Fitting a nanobody to an RHS protein surface

How do you get a grip on a surface made largely of loops, where glycines, prolines and exposed backbone lie between acidic and basic side chains? A binder has to find nonpolar contact there without stranding polar groups or bringing like charges together. That was the problem posed by our target, an RHS repeat-associated core domain-containing protein from Burkholderiales, or possibly one domain of it. The structures and binding effects I describe may be plausible, but all were computed and none measured.

Here is the target: TNPIRFPGQYRDEETGLHYNRNRYYDPQTGRFVSKDPIGLSGGINVYQYAPNPTLWIDPLGLSGTDVYRAMKTGSDGLPIAEPTARGLGARPGVDIPVDSNGMVHPDTGGISVAPESARNLPTHRRPENLGGTGKDCACLLNTADLPKSLRYVRDSAKHGTIQPSASMSLSDYQAALGSTRDKWIKQ

And here is the starting nanobody: QVQLQESGGGLVQAGGSLRLSCAASGTISNIRSRGWYRQAPGKEREFVATINKDGNTYYADSVKGRFTISRDNAKNTVYLQMNSLKPEDTAVYYCAVFLYDFDYDPYWGQGTQVTVSS

Modelled complex:
Amino acid sequence: TNPIRFPGQYRDEETGLHYNRNRYYDPQTGRFVSKDPIGLSGGINVYQYAPNPTLWIDPLGLSGTDVYRAMKTGSDGLPIAEPTARGLGARPGVDIPVDSNGMVHPDTGGISVAPESARNLPTHRRPENLGGTGKDCACLLNTADLPKSLRYVRDSAKHGTIQPSASMSLSDYQAALGSTRDKWIKQ
Amino acid sequence: QVQLQESGGGLVQAGGSLRLSCAASGTISNIRSRGWYRQAPGKEREFVATINKDGNTYYADSVKGRFTISRDNAKNTVYLQMNSLKPEDTAVYYCAVFLYDFDYDPYWGQGTQVTVSS
């Protein structure tokens, strides 16, 4: 089968091989299921071409990138929303510049995440079972689950940011980040 | 380790121009954005301008149309061209470098004084 480009299907060649790696499209809900949705099978979760590419088209462009952030978690197992390096939040003026009107802007910064694998976390954030020295668990989010006010931007093989999609107040940006709290999966 | 050195500050009359430079020493391979901030006596440090990896720029409202941020990647240098200067632009101007990496604080320069006389 010849992999032919389709609108909305072949849209990010740097990350395309990782789309749908551990995700499956659920036609009943119209959503992708994140993180080992077929954990009962336990098999190789490598994305594979269908014999007929048109049958495997992602017509809504809903596949995203798995990203990882080492964060403190509360007793409920979810990341703690706070504007710190270890929290679900941005350090003002450090992670993202804040202008004199209290606004943050796209493409100026954001909170750091590691794409594709928790192994891409830096050593001091990577958990010990993955060869790092980090004390926090890696938390997983698929970027398709981000609200419209946030976007993921990859800037290297091992780093990306979750940023505001448009100019907004710092407080709105922090609230948008906090709204993702229940979408992170502790690894 | 990155060290930042600003230059180009000084005394200028209102309506005049200055060009600030900020040269980075050391190996820098993970810069996300570079920016300029300023701090007047008794006030908090405030954002002036930023330029990201892709060359997109953002400015404080108070300087739009008068200030231009630019860069020379070969020299590891960022510039701030300041035209139509006003006495309220008087401040210490700081260069900042933001990195693509987890947990790193921005690097800050030591600052350069800009004084605009009326």

I number residues sequentially along each chain, without an antibody numbering scheme. At the outset, the binder's CDR3 reached from the target's loop around Val94 to its strands and a short helix. CDR1 and CDR2 met the loops near Val94 and Asp107, while framework Phe47 and Asp61 touched target Asp99 and Asn101. Each candidate was made from the best design so far and compared with it.

The first candidate, D103N, ranked worse. Asp103 in CDR3 had formed a hydrogen bond with target His124 and a salt bridge with Arg125. Asparagine has nearly the same shape but no charge, and the variant could not be placed reliably. The charge pairing with that helix probably mattered.

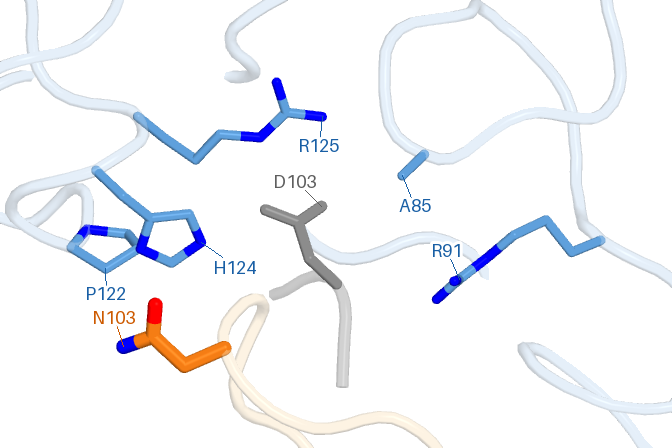
D103N laid onto the earlier pose near target His124 and Arg125, with the old side chain gray, the new one orange and target residues blue. Throughout, dashed lines are the polar contacts of just the one model drawn; the text counts only contacts that most of the models share.

P106I, also in CDR3, scored below the starting design. Proline had rested against target Val94, whereas isoleucine gave no dependable pose. Both are nonpolar, so the loss may have been the proline ring's restraint on the loop.

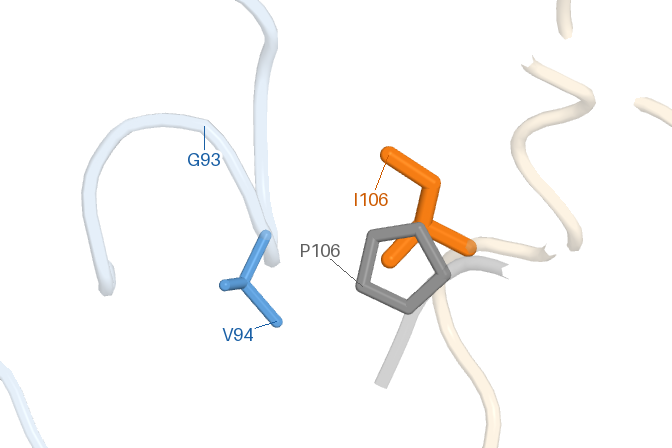
P106I beside target Gly93 and Val94.

With F102W, predicted binding was reduced. Phe102 in CDR3 had nestled among target Ser112, Val113, Ala114, Leu121, Pro122 and His159. The tryptophan complex was too uncertain to read, but a larger ring may simply not have fitted.

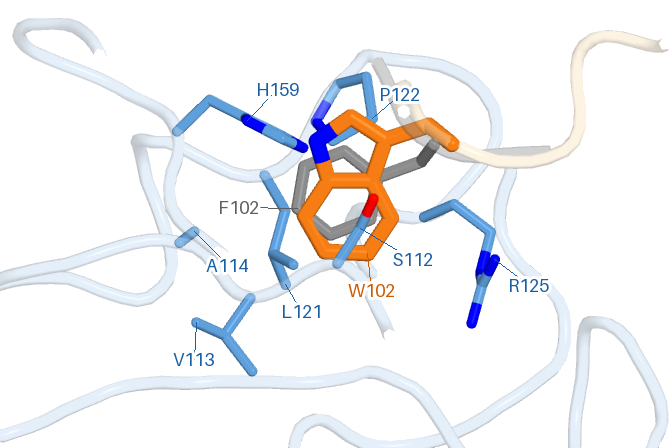
F102W among target Ser112, Val113, Ala114, Leu121, Pro122 and His159.

Y58L in CDR2 ranked lower. The tyrosine had lain against target His105 and Thr108 and hydrogen-bonded to the backbone of Pro106. Leucine removed both ring and hydroxyl, and with no trustworthy pose, this candidate could not tell us which was missed.

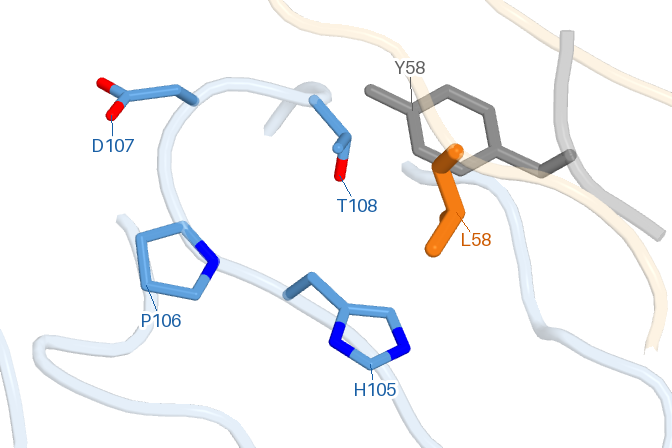
Y58L near target His105, Pro106 and Thr108.

N52S, in the same loop, ranked better. Asn52 had hydrogen-bonded to the backbone of target Asp107, while serine only leaned against that residue. But binder Lys53 gained a backbone-to-backbone hydrogen bond with Asp107, and binder Ser33 now touched Thr108 and bonded to its backbone. The smaller side chain apparently let the loops settle together, and this became the best design so far.

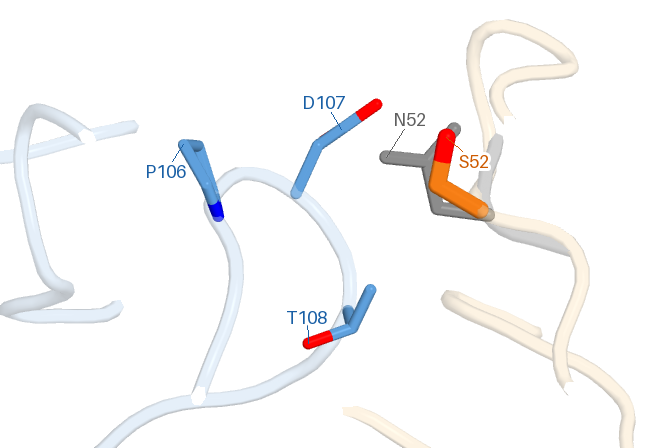
N52S near target Pro106, Asp107 and Thr108, with the old binder laid onto the new pose.

F102E then ranked far worse, and no reliable complex emerged. Glutamate replaced the ring that had sat against target Val113, Ala114 and Leu121. Burying a charge in such nonpolar company would be expected to cost a great deal.

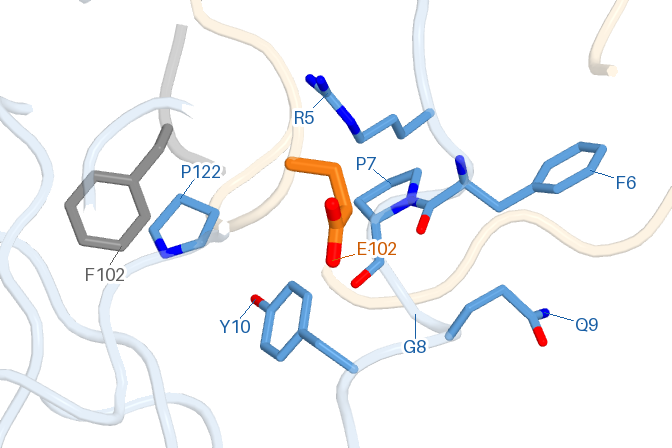
F102E laid onto the earlier pose, with target Arg5 through Tyr10 and Pro122 drawn.

S52T scored far below the serine design. Ser52 had fitted against target Asp107, and threonine left the docking unresolved. It adds only a methyl group, but branching next to the backbone may have crowded a closely fitting spot.

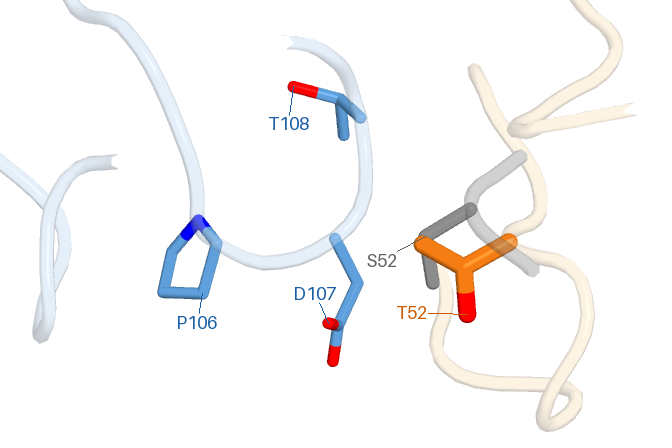
S52T beside target Pro106, Asp107 and Thr108.

The pair Y58L/Y100H was predicted to be very harmful. Binder Tyr58 had been touching target His105, and Tyr100 in CDR3 had covered Asp155 and His159. With both tyrosines replaced, the pose was uncertain. Since Y58L had already hurt an earlier design, I cannot say how much the histidine contributed.

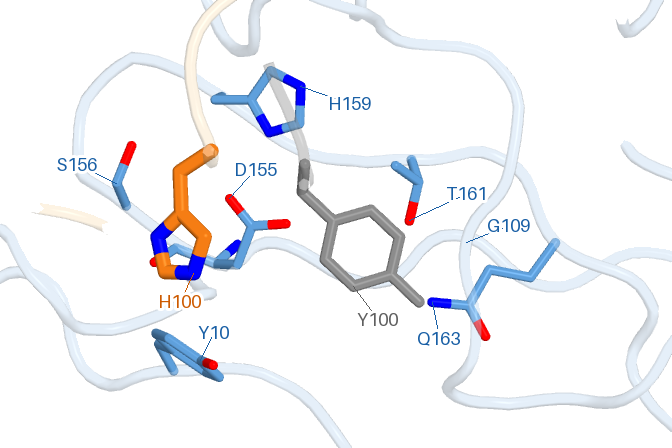
Y100H near target Asp155, His159, Thr161 and Gln163.

D105M in CDR3 ranked lower. It traded a salt bridge with target Arg91 for methionine contact with Val94. Binder Tyr58 regained its bond to target Pro106, but Lys53 and Asp54 lost backbone hydrogen bonds to target Asp107, and Phe98 lost touch with target Ile96. The new contacts apparently did not repay those losses.

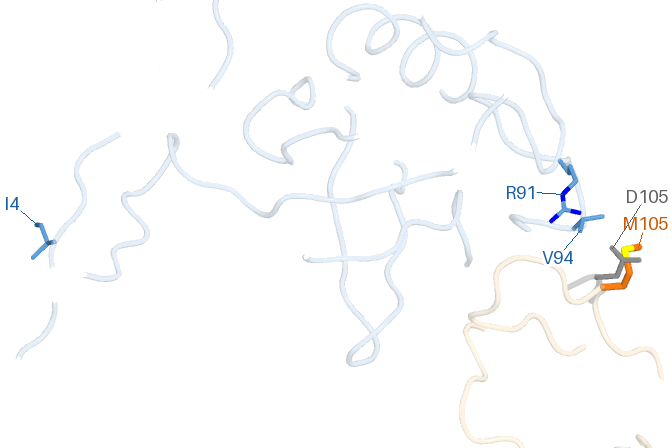
D105M with target Arg91 and Val94.

For Y104G, predicted binding was reduced. This CDR3 position only grazed target Arg91 and Val94, before and after, so direct contact explained little. The same bonds to Asp107 and contact with Ile96 disappeared again. Glycine may have loosened the loop and shifted the binder.

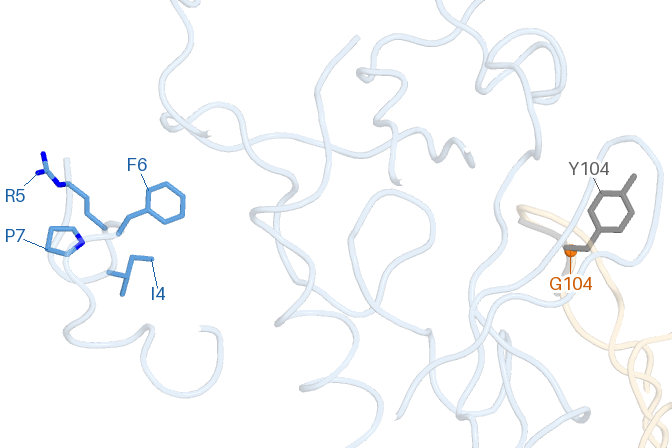
Y104G, with target Ile4, Arg5, Phe6 and Pro7 drawn.

R32M in CDR1 ranked far higher. Arg32 had originally hydrogen-bonded to the backbone of target Val94 and Asp95, but in the Ser52 design it merely lay against Thr108. Methionine spread across Asp107, Thr108 and Gly109, although binder Asp54 lost its backbone bond to Asp107. A flexible, neutral chain probably suited this stretch better than a charge with no partner. The edit was carried forward.

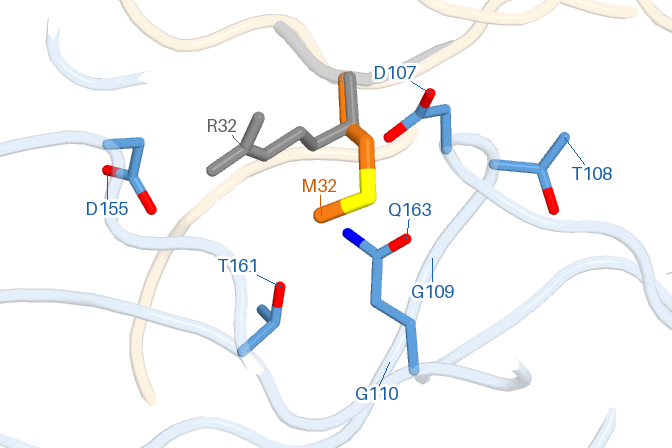
R32M beside target Asp107, Thr108 and Gly109.

F98Y/Y104S, both in CDR3, scored above that design. Phe98 had lain along target Gly93, Val94, Ile96 and Pro97. Tyrosine kept those contacts, added Asp95 and hydrogen-bonded to the backbone of Gly93, while Ser104 stayed at the fringe of the interface. The edits arrived together, so neither could claim the gain alone, and both joined the best design so far.

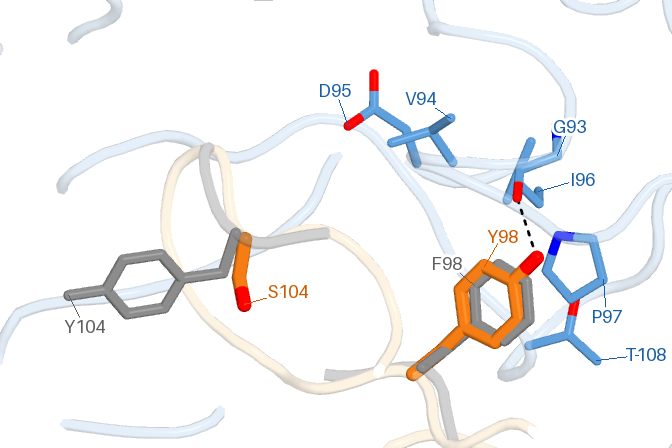
F98Y/Y104S, with target Gly93 through Pro97 and Thr108.

Y58F left predicted binding essentially unchanged. Phenylalanine sat against target His105 just as tyrosine had. Set beside the leucine result, this suggested that the flat aromatic ring mattered more than the hydroxyl. With nothing gained, Tyr58 stayed.

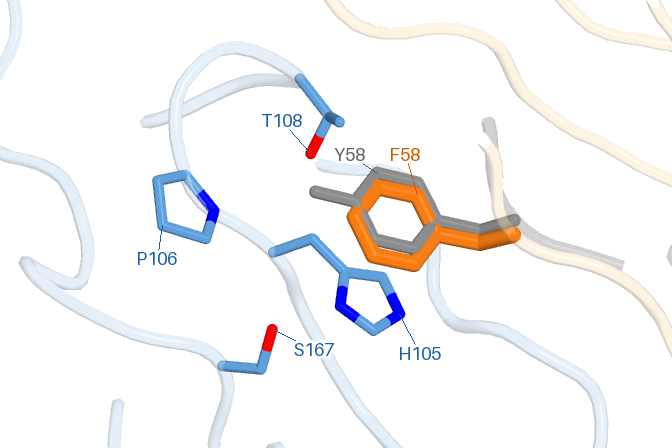
Y58F near target His105, Pro106 and Thr108.

F102L ranked far lower. Leucine still reached target Ser112 and Pro122, but gave up Val113, Ala114, Leu121 and His159, and neighboring binder Asp101 lost its backbone hydrogen bond to His159. Being nonpolar was evidently not enough. Taken with tryptophan and glutamate, this pointed to a pocket matched to phenylalanine's size and shape.

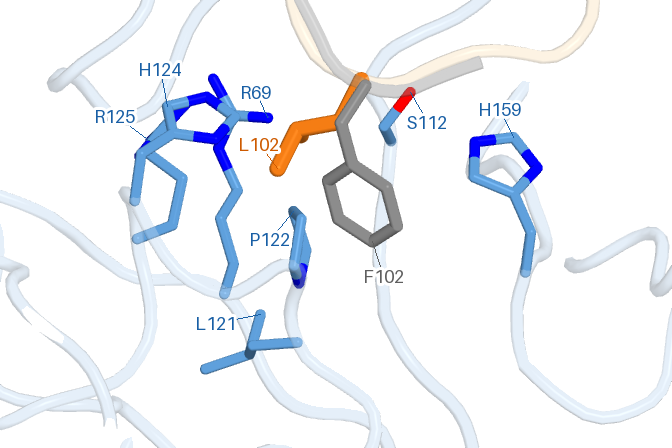
F102L among target Ser112, Leu121, Pro122 and His159.

Y98F/D101T was predicted to be harmless, ranking about level. Phe98 lost the hydrogen bond to target Gly93 but kept the packing along that loop. Thr101 bonded to target Ser112 and His159 through its backbone, as aspartate had. Neither the hydroxyl nor the charge looked essential, although the edits could have offset each other. Neither was kept.

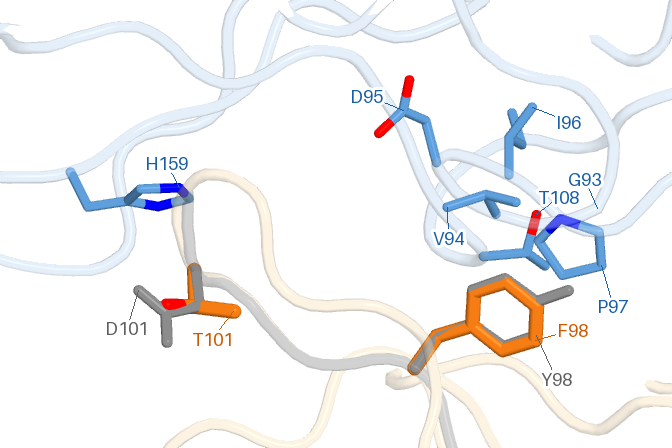
Y98F/D101T, with target Gly93 through Pro97 and His159.

So the best design overall carried R32M/N52S/F98Y/Y104S. It ranked far better than the start, and its interface was predicted with confidence.

Here is its sequence: QVQLQESGGGLVQAGGSLRLSCAASGTISNIMSRGWYRQAPGKEREFVATISKDGNTYYADSVKGRFTISRDNAKNTVYLQMNSLKPEDTAVYYCAVYLYDFDSDPYWGQGTQVTVSS

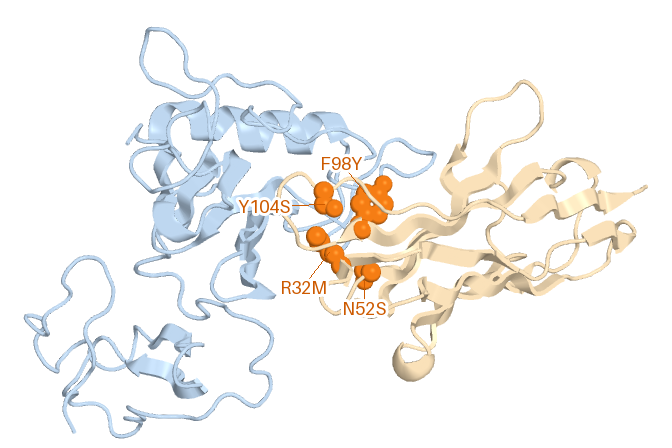
The final complex, with the target pale blue, the binder pale orange and side chains that differ from the start as orange spheres.

What, then, did this target want from a binder? The predictions favored phenylalanine at binder position 102, filling the pocket around target Ala114 and Leu121, and aspartates at 103 and 105, facing target Arg125 and Arg91. They favored aromatic rings at 58 and 98, with hydroxyls apparently optional, and proline at 106. Along the target's Asp107 loop, they preferred neutral methionine at 32 and small, unbranched serine at 52. Binder position 101 worked through its backbone, while Tyr100 made contact but was never tested alone. Binder Asp54 ended near the like charge of target Asp107, a possible weakness left untested.

The predictions argued against resizing or charging the side chain at 102, neutralizing either salt bridge, crowding position 52, replacing the ring at 58 with leucine, or putting glycine at 104. On this surface, they favored snug packing, charges with partners, and loops free to meet backbone to backbone.